Designing a nanobody against eukaryotic translation initiation factor 6

Target, eukaryotic translation initiation factor 6: MALRCQFESCNDIGVFTKLTNAYCLVGIGATANFYSLIEAELAEVIPVIHCTIGGLRIVGRCTVGNRHGLLVPESTTDLELQHIRNSLPDSVDIRRVDERLSALGNVIAVNDHVALVHAEISQATEKALVEVLKVEVFRMSLGQHALIGSTTDP

Starting nanobody, numbered sequentially along its chain: QVQLQESGGGLVQAGGSLTLSCAVSGLILRINVMGWFRQAPGKEREFVAAIYRQRGNTYYTDSVKGRFTISRDNAKNTVFLQMNSLKPEDTAVYYCAAQRPGYPYYLSEADEYNYWGQGTQVTVSS

Computed backbone of the complex, before any changes:
């Protein structure tokens, strides 16, 4: 089974932003003209939350989320977590997870319905995906991974 | 742009109560945090209270905890400061302030707020 996450050219956008149907995270200092235009357009529709994750601006790589929730890594500070939680709509849940395989955005592709994950992702992370993001989770096998490409494949 | 207009200041006796209002207009959906600051004569502007627009979580400076309540009415684009048990040391010009999403971790720091009202005088007589 192959899941296509149509997020277009996930280069700089995927690293410094996390765009969902209910909110958008933007790394502090990501002020290129493109990001400024997106922020201006989105501020009338969904909250745009400027933040860091573990002090890092690469919030898109560090997190995974959809309209239902947001998963952040264990390195997320209490101050960061509190700020993001307080800025999110009431309908959006947030949870810290300890995934040691890689940054969350490197090993999980998700939309509002399903997640495609690296086969070695922890059971705790899988449970959080189901509970917080409300998705069905599909683990990539080695052969399936080779046919579909890696989680970093365009 | 965002514009802020305070109202409700005035003279009140110690132990009394007063409600300040801040009407917000313009691109209000860009506002993540609203705050109240105050400045007494000869002193620097100091933080009083802040509220997150989305979930309504509130924060207060220690000297007003239990006496002041910040609230918002998102349908009317208005933020309030209910001040009870007023003391002469609460005498100041009170400013409404608003923060865009951007540098959010220090809600008590005036430099984190992008938009400011003109201020409303509160005088507490003994």
């Amino acid at each position: 089974m192959a899941l296509r996450c149509q997020f277009e050219s996930c280069n700089d956008i995927g690293v410094f932003t996390k765009l969902t149907n209910a909110y958008c995270l933007v790394g502090i200092g990501a002020t290129a003209n493109f990001y400024s235009l997106i922020e201006a357009e989105l501020a009338e529709v969904i909250p745009v939350i400027h933040c860091t994750i573990g002090g890092l601006r690469i919030v898109g790589r560090c997190t995974v989320g959809n309209r239902h929730g947001l998963l952040v890594p264990e390195s997320t500070t209490d101050l960061e977590l509190q700020h993001i939680r307080n800025s999110l709509p009431d309908s959006v849940d947030i949870r810290r997870v300890d995934e040691r395989l890689s940054a969350l955005g490197n090993v999980i592709a998700v939309n509002d319905h399903v997640a495609l994950v690296h086969a070695e992702i922890s059971q705790a992370t899988e449970k959080a995906l189901v509970e917080v993001l409300k998705v069905e989770v599909f683990r990539m096998s080695l052969g399936q991974h080779a046919l579909i490409g890696s989680t970093t494949d365009p | 742009q965002v514009q802020l207009q305070e109202s409700g200041g005035g003279l009140v006796q110690a132990g009394g109560s007063l409600t300040l209002s801040c009407a917000v207009s313009g691109l209000i959906l860009r506002i993540n945090v609203m705050g109240w600051f105050r400045q007494a004569p000869g002193k620097e502007r100091e933080f009083v209270a802040a509220i997150y627009r989305q979930r309504g979580n509130t924060y207060y400076t220690d000297s007003v905890k239990g006496r002041f309540t910040i609230s918002r009415d998102n349908a009317k684009n208005t933020v309030f400061l209910q001040m009870n048990s007023l003391k002469p040391e609460d005498t100041a010009v009170y400013y409404c302030a608003a923060q865009r999403p951007g540098y959010p971790y220090y809600l008590s720091e005036a430099d984190e707020y992008n938009y400011w009202g003109q201020g409303t005088q509160v005088t507490v007589s003994s």

All structures and binding outcomes here are computed predictions, with no affinity measurements behind them.

1. Does Leu29→Val/Pro104→Thr/Tyr105→Arg cost the starting binder any predicted binding? Yes, a great deal. In this baseline, CDR1's Leu29 rests against target Ala43 and Glu44. In CDR3, Pro104 meets target His83, while Tyr105 covers target Leu79, Glu80 and His83 and hydrogen-bonds to Thr52. The variant has no reliable modelled placement, so we cannot tell which replacement is responsible.

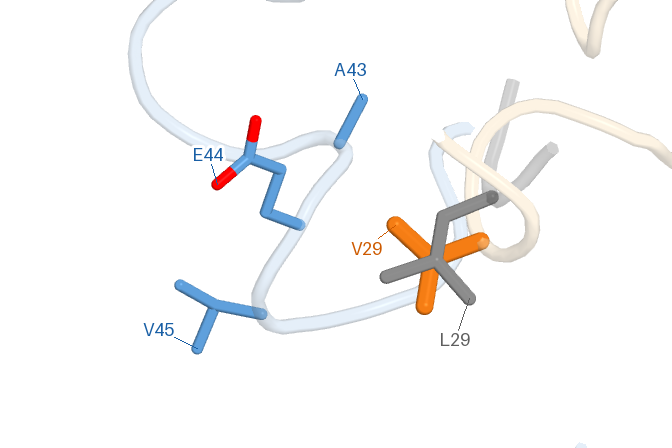
Leu29→Val near target Ala43, Glu44 and Val45, with the old side chain gray, the new one orange and the target blue. Only one of the repeated predictions is pictured each time, with dashes for its possible hydrogen bonds; the text goes by what most predictions agree on, which may be fewer bonds.

2. How would you rate Tyr52→Gln/Asn57→Leu: helpful, harmful or neutral? It hurts predicted binding badly. Both CDR2 residues lie against Asn86 on a target helix, and Tyr52 also hydrogen-bonds to target His83. Glutamine lacks the ring and leucine lacks the polar amide, but without a dependable pose either explanation is a guess.

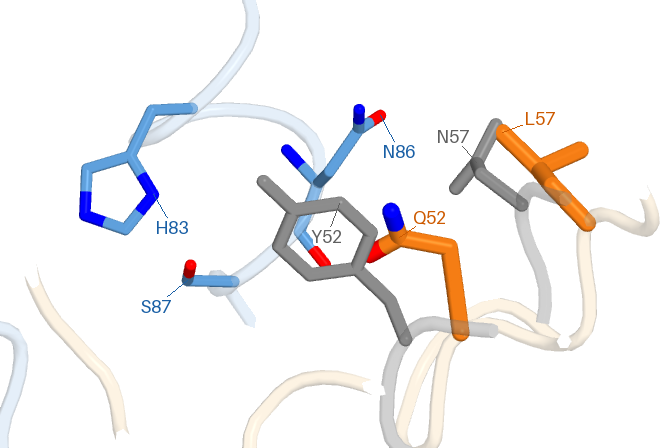
Tyr52→Gln/Asn57→Leu beside target His83, Asn86 and Ser87.

3. How does predicted binding shift, if at all, with Arg55→Lys/Pro101→Tyr/Gly102→Asp? It shifts sharply downward. CDR2's Arg55 hydrogen-bonds to the target backbone at Arg85, Leu88, Pro89 and Val92 and forms a salt bridge with Asp90. Lysine keeps the charge but lacks arginine's spread of hydrogen-bond donors. The CDR3 replacements also add bulk beside target His50. Any of these could matter, and no trustworthy pose emerges.

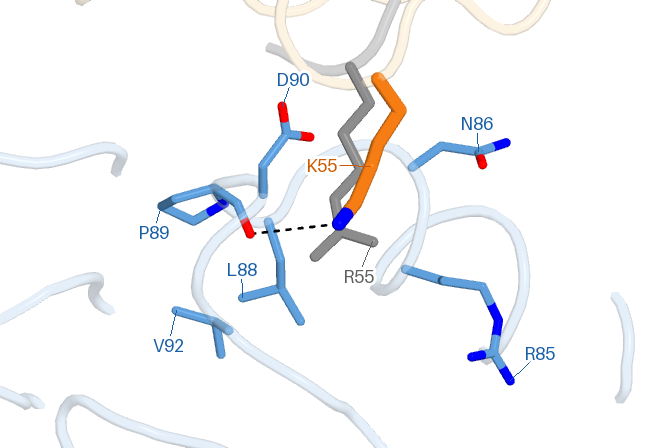
Arg55→Lys among target Arg85, Leu88, Pro89, Asp90 and Val92.

4. Is it correct to expect Arg30→Tyr/Tyr52→Leu/Arg55→Lys to outperform the baseline? No, it is predicted to underperform by far. Binder Arg30 normally touches target Ala43, leucine cannot supply Tyr52's hydrogen bond to target His83, and Arg55 again becomes lysine. Changing both CDR2 anchors may be too much, though the complex is too uncertain to show it.

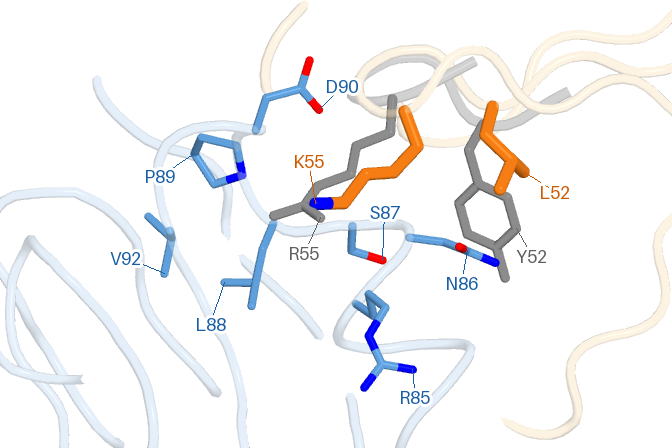
Arg55→Lys/Tyr52→Leu near target Arg85, Asn86, Leu88 and Asp90.

5. Would the binder bind better or worse after Gln54→Ser/Asn57→Ser/Tyr105→Gly? Worse, the prediction says. The serines trade packing on target Ser87 and Asn86 for hydrogen bonds, Ser54 to the Leu88 backbone and Ser57 to Asn86. Gly105 only grazes target Leu79, and binder Arg55 stops packing on target Leu88. The new bonds apparently cannot repay the lost coverage.

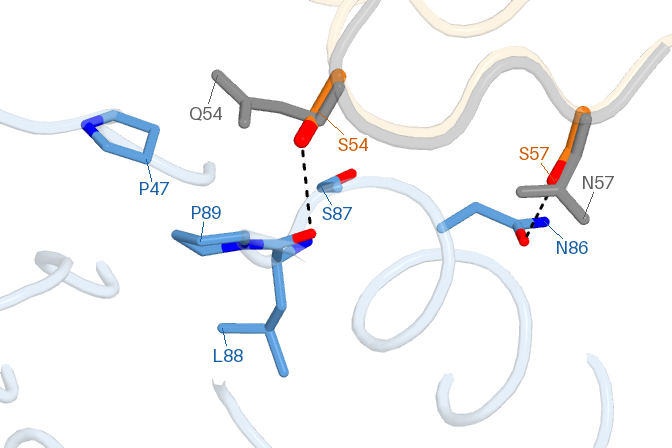
Gln54→Ser/Asn57→Ser beside target Asn86, Ser87 and Leu88.

6. Does Arg55→Tyr/Tyr59→Ile/Pro104→Gln cost us anything? Yes, much predicted binding is lost. Tyrosine cannot reproduce Arg55's salt bridge to target Asp90, isoleucine cannot make Tyr59's hydrogen bonds to target Gln82 and Asn86, and glutamine removes the proline ring from target His83. Arg55's extensive network makes its loss a plausible cause, but there is no credible pose to check.

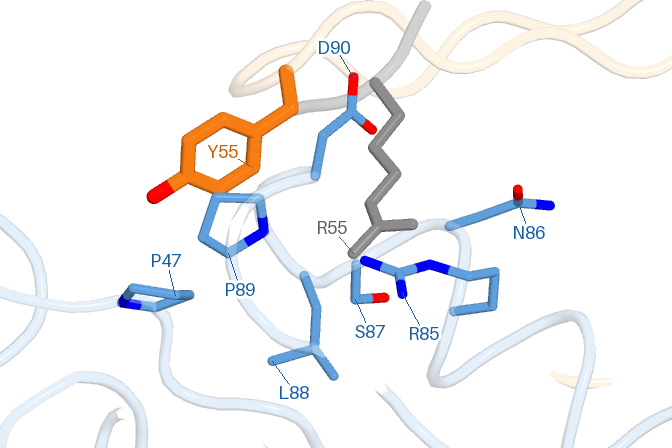
Arg55→Tyr near target Arg85, Leu88, Pro89 and Asp90.

7. Does Leu29→Ser/Gln54→Asn/Pro101→Asn help, hurt or change nothing? It hurts the prediction severely. Serine withdraws hydrophobic bulk from target Ala43 and Glu44, and asparagine shortens the side chain facing target Ser87. Binder Pro101, which sits on the target strand at Val48 and His50, becomes more flexible and polar. The model settles on no clear arrangement, leaving these effects unresolved.

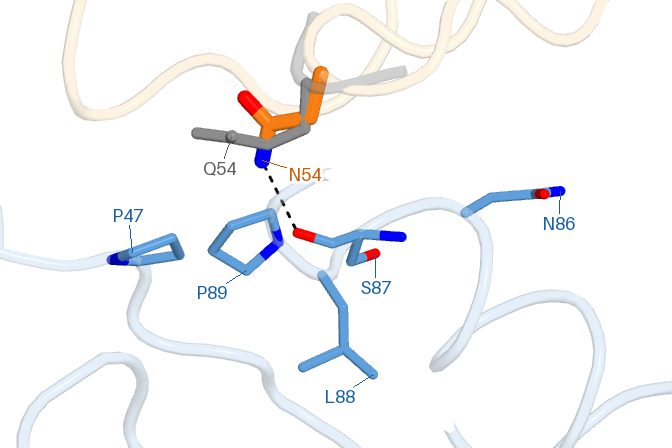
Gln54→Asn near target Asn86, Ser87 and Leu88.

8. Which way, if any, does Leu29→Ser/Gln54→Ser/Glu109→Lys move predicted binding? Far downward, again without a reliable pose. Binder Glu109 has no lasting target contact, so its charge reversal may act indirectly, if at all. Shrinking binder Leu29 and Gln54 is the more direct suspect, since both lie against the target.

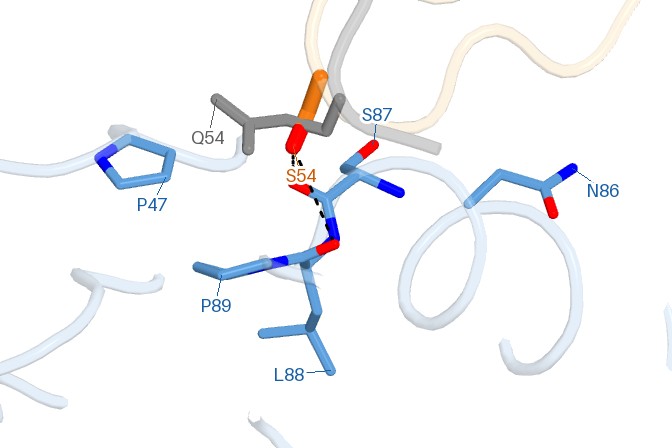
Gln54→Ser near target Asn86, Ser87 and Leu88.

9. Can we say that Gln99→Asn/Tyr103→Phe/Tyr105→Pro outperforms the baseline? Yes, it is predicted to bind better. Binder Tyr103 lay on target Ile28, whereas Phe103 covers Leu79, Glu80 and His83, the helical patch Tyr105 used to occupy. Pro105 keeps a contact with target His83, and position 99 makes no steady contact before or after. Binder Asn32 swaps its hydrogen bond from target Ser87 to the Val48 backbone, while binder Arg100 gains packing and Arg55 loses some. Proline may make room for a ring well suited to this partly hydrophobic patch, though no replacement is tested alone. All three join the baseline.

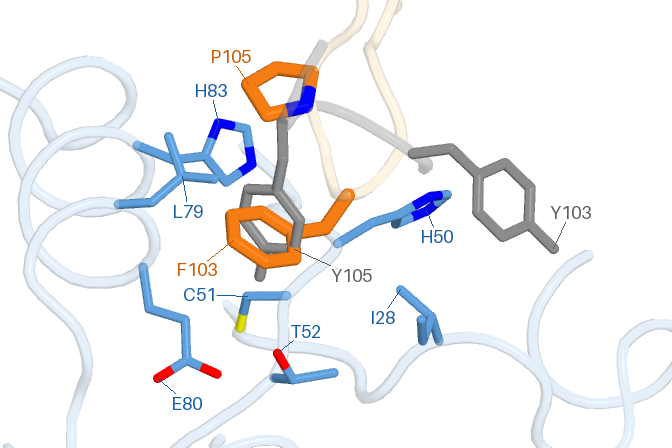
Tyr103→Phe/Tyr105→Pro with target Ile28, Leu79, Glu80 and His83.

10. Should we expect better or worse binding after Asn57→Gln/Gly102→Tyr? Worse, apparently. Gln57 still meets target Asn86, and Tyr102 presses on target His50, which glycine only brushed. However, binder Asn32 loses its bond to the target Val48 backbone. The added bulk may disturb the fit along that strand, and the baseline stands.

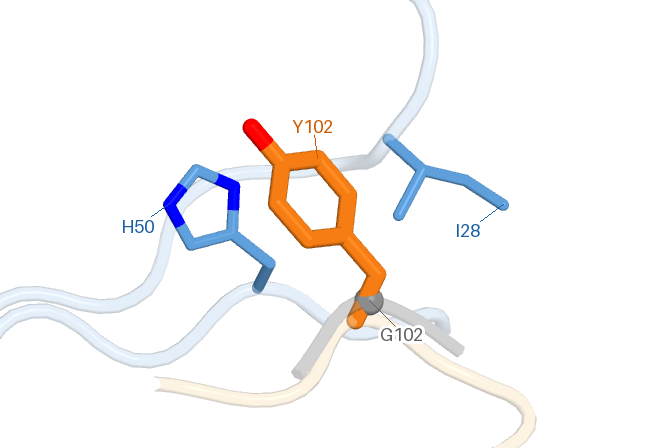
Gly102→Tyr beside target Ile28 and His50.

11. Is there a binding cost to Tyr59→Met/Arg100→Val? No, predicted binding improves. Met59 gives up tyrosine's hydrogen bond to target Asn86. Val100 keeps packing on target His50 but loses arginine's salt bridge to Glu39 and its contacts with Val48. Meanwhile, binder Phe103 gains target Cys51. The lost bonds do not explain a gain, although compact valine may help CDR3 settle. Both replacements enter the baseline.

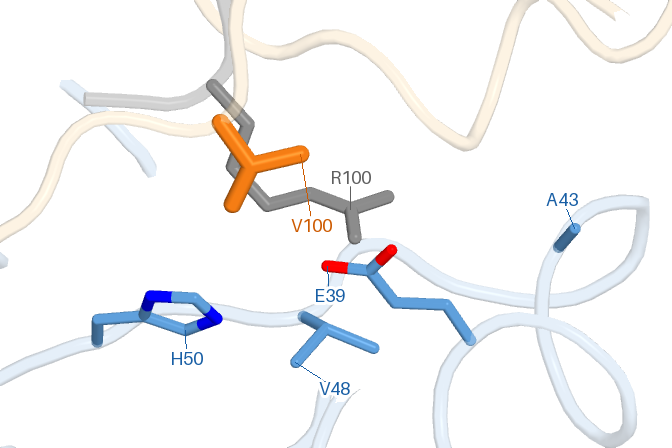
Arg100→Val near target Glu39, Val48 and His50.

12. How would you rate Gly26→Leu/Leu29→Val? It hurts predicted binding greatly. Binder position 26 stays clear of the target. Leu29 spans the target loop at Ala43, Glu44 and Val45, but shorter valine scarcely reaches Ala43. Binder Asn32 reverts from target Val48 to Ser87, Phe103 leaves target Leu79, and Pro105 leaves target His83. Lost reach, or a CDR1 reshaped without its glycine, may shift the whole binder.

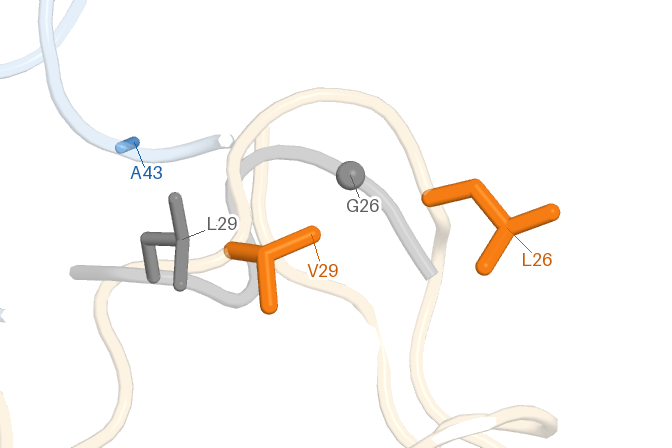
Leu29→Val/Gly26→Leu near target Ala43, with the old binder laid onto the new pose.

13. What happens to predicted binding with Leu29→Ser/Pro101→Arg? It drops steeply. Ser29 exchanges leucine's packing for hydrogen bonds to the target backbone at Ala43 and Glu44. Arg101 lies on target His50, whereas proline sat on His83 in the baseline. Binder Asn32, Phe103 and Pro105 lose the same contacts as in the previous trial, suggesting that polar bonds do not hold the binder as leucine does.

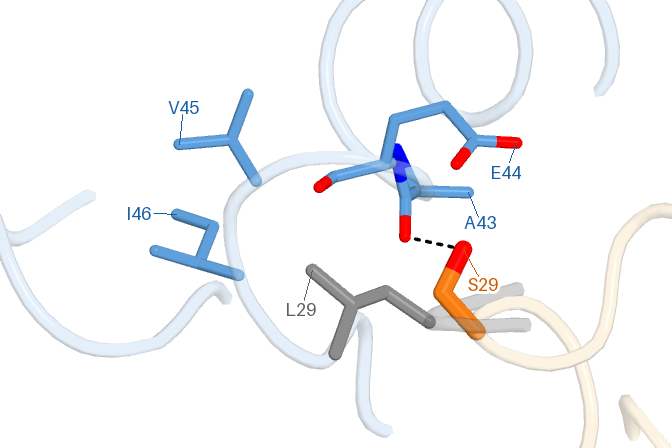
Leu29→Ser beside target Ala43, Glu44 and Val45.

14. Is it fair to say that Asn32→Tyr/Phe103→Val beats the baseline? No, it is predicted to fall far short. Bulky tyrosine replaces the amide bonded to the target Val48 backbone, and valine is probably too small to span target Cys51, Leu79, Glu80 and His83 as phenylalanine does. No convincing pose is available to separate the effects.

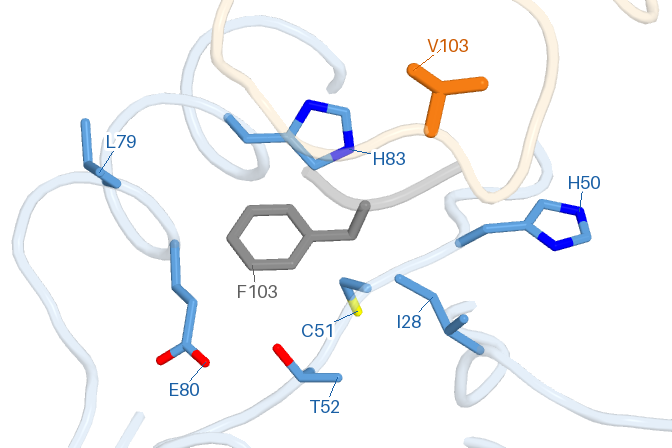
Phe103→Val near target Cys51, Leu79, Glu80 and His83.

15. Would binding be better or worse after Leu29→Asn/Phe103→Met? Much worse, by prediction. Asn29 touches target Ala43 and Glu44 and bonds to the Glu44 backbone, but misses Val45. Met103 keeps target Glu80 and His83, yet trades Cys51 and Leu79 for Ile28. Binder Asn32 again returns from target Val48 to Ser87. A polar amide and a flexible chain seem poor substitutes for leucine and a flat ring.

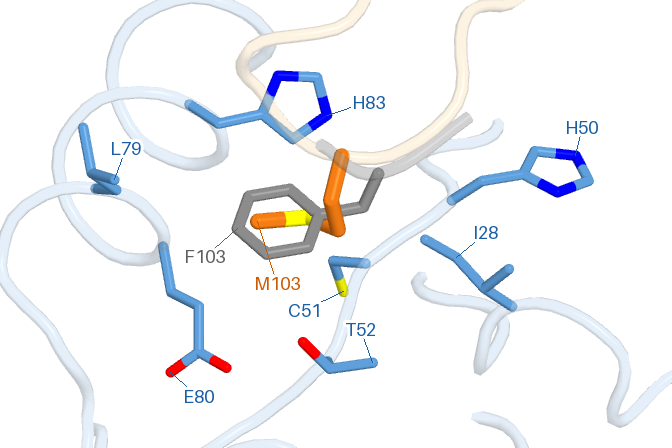
Phe103→Met among target Ile28, Leu79, Glu80 and His83.

The best design comes from trial 11 and carries Tyr59→Met/Gln99→Asn/Arg100→Val/Tyr103→Phe/Tyr105→Pro. It is predicted to bind far better than the start, with moderate confidence in its interface.

Final sequence: QVQLQESGGGLVQAGGSLTLSCAVSGLILRINVMGWFRQAPGKEREFVAAIYRQRGNTMYTDSVKGRFTISRDNAKNTVFLQMNSLKPEDTAVYYCAANVPGFPPYLSEADEYNYWGQGTQVTVSS

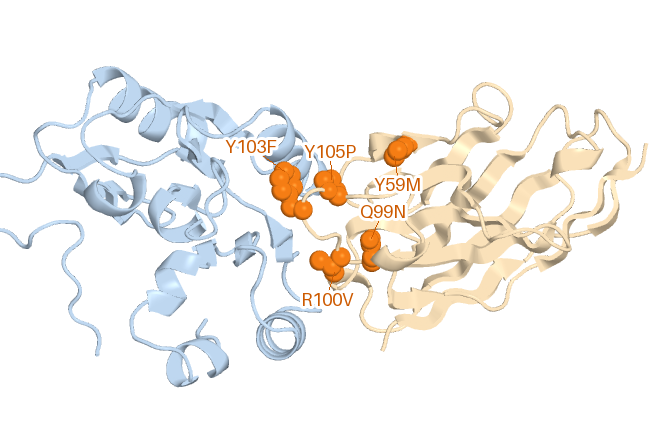
The final complex, with the target pale blue, the binder pale orange and side chains that differ from the start as orange spheres.

What does this target want from a binder? In CDR1, the predictions favor hydrophobic Leu29 against the target's Ala43–Val45 loop and a small amide, Asn32, bonded to its Val48 backbone. In CDR2, they favor Arg55 reaching the target's Arg85–Val92 backbone and Asp90, with the polar groups and packing of Tyr52, Gln54 and Asn57 along the neighboring helix. In CDR3, they favor aromatic Phe103 over target Cys51, Leu79, Glu80 and His83, flanked by compact Val100, Pro101, Gly102 and Pro105.

They disfavor shorter or polar residues at binder position 29, substitutes for Arg55, bulk at 102 and loss of the ring at 103. Extra hydrogen bonds do not appear to make up for lost packing. Because every trial combines replacements, each preference for a single position remains an inference.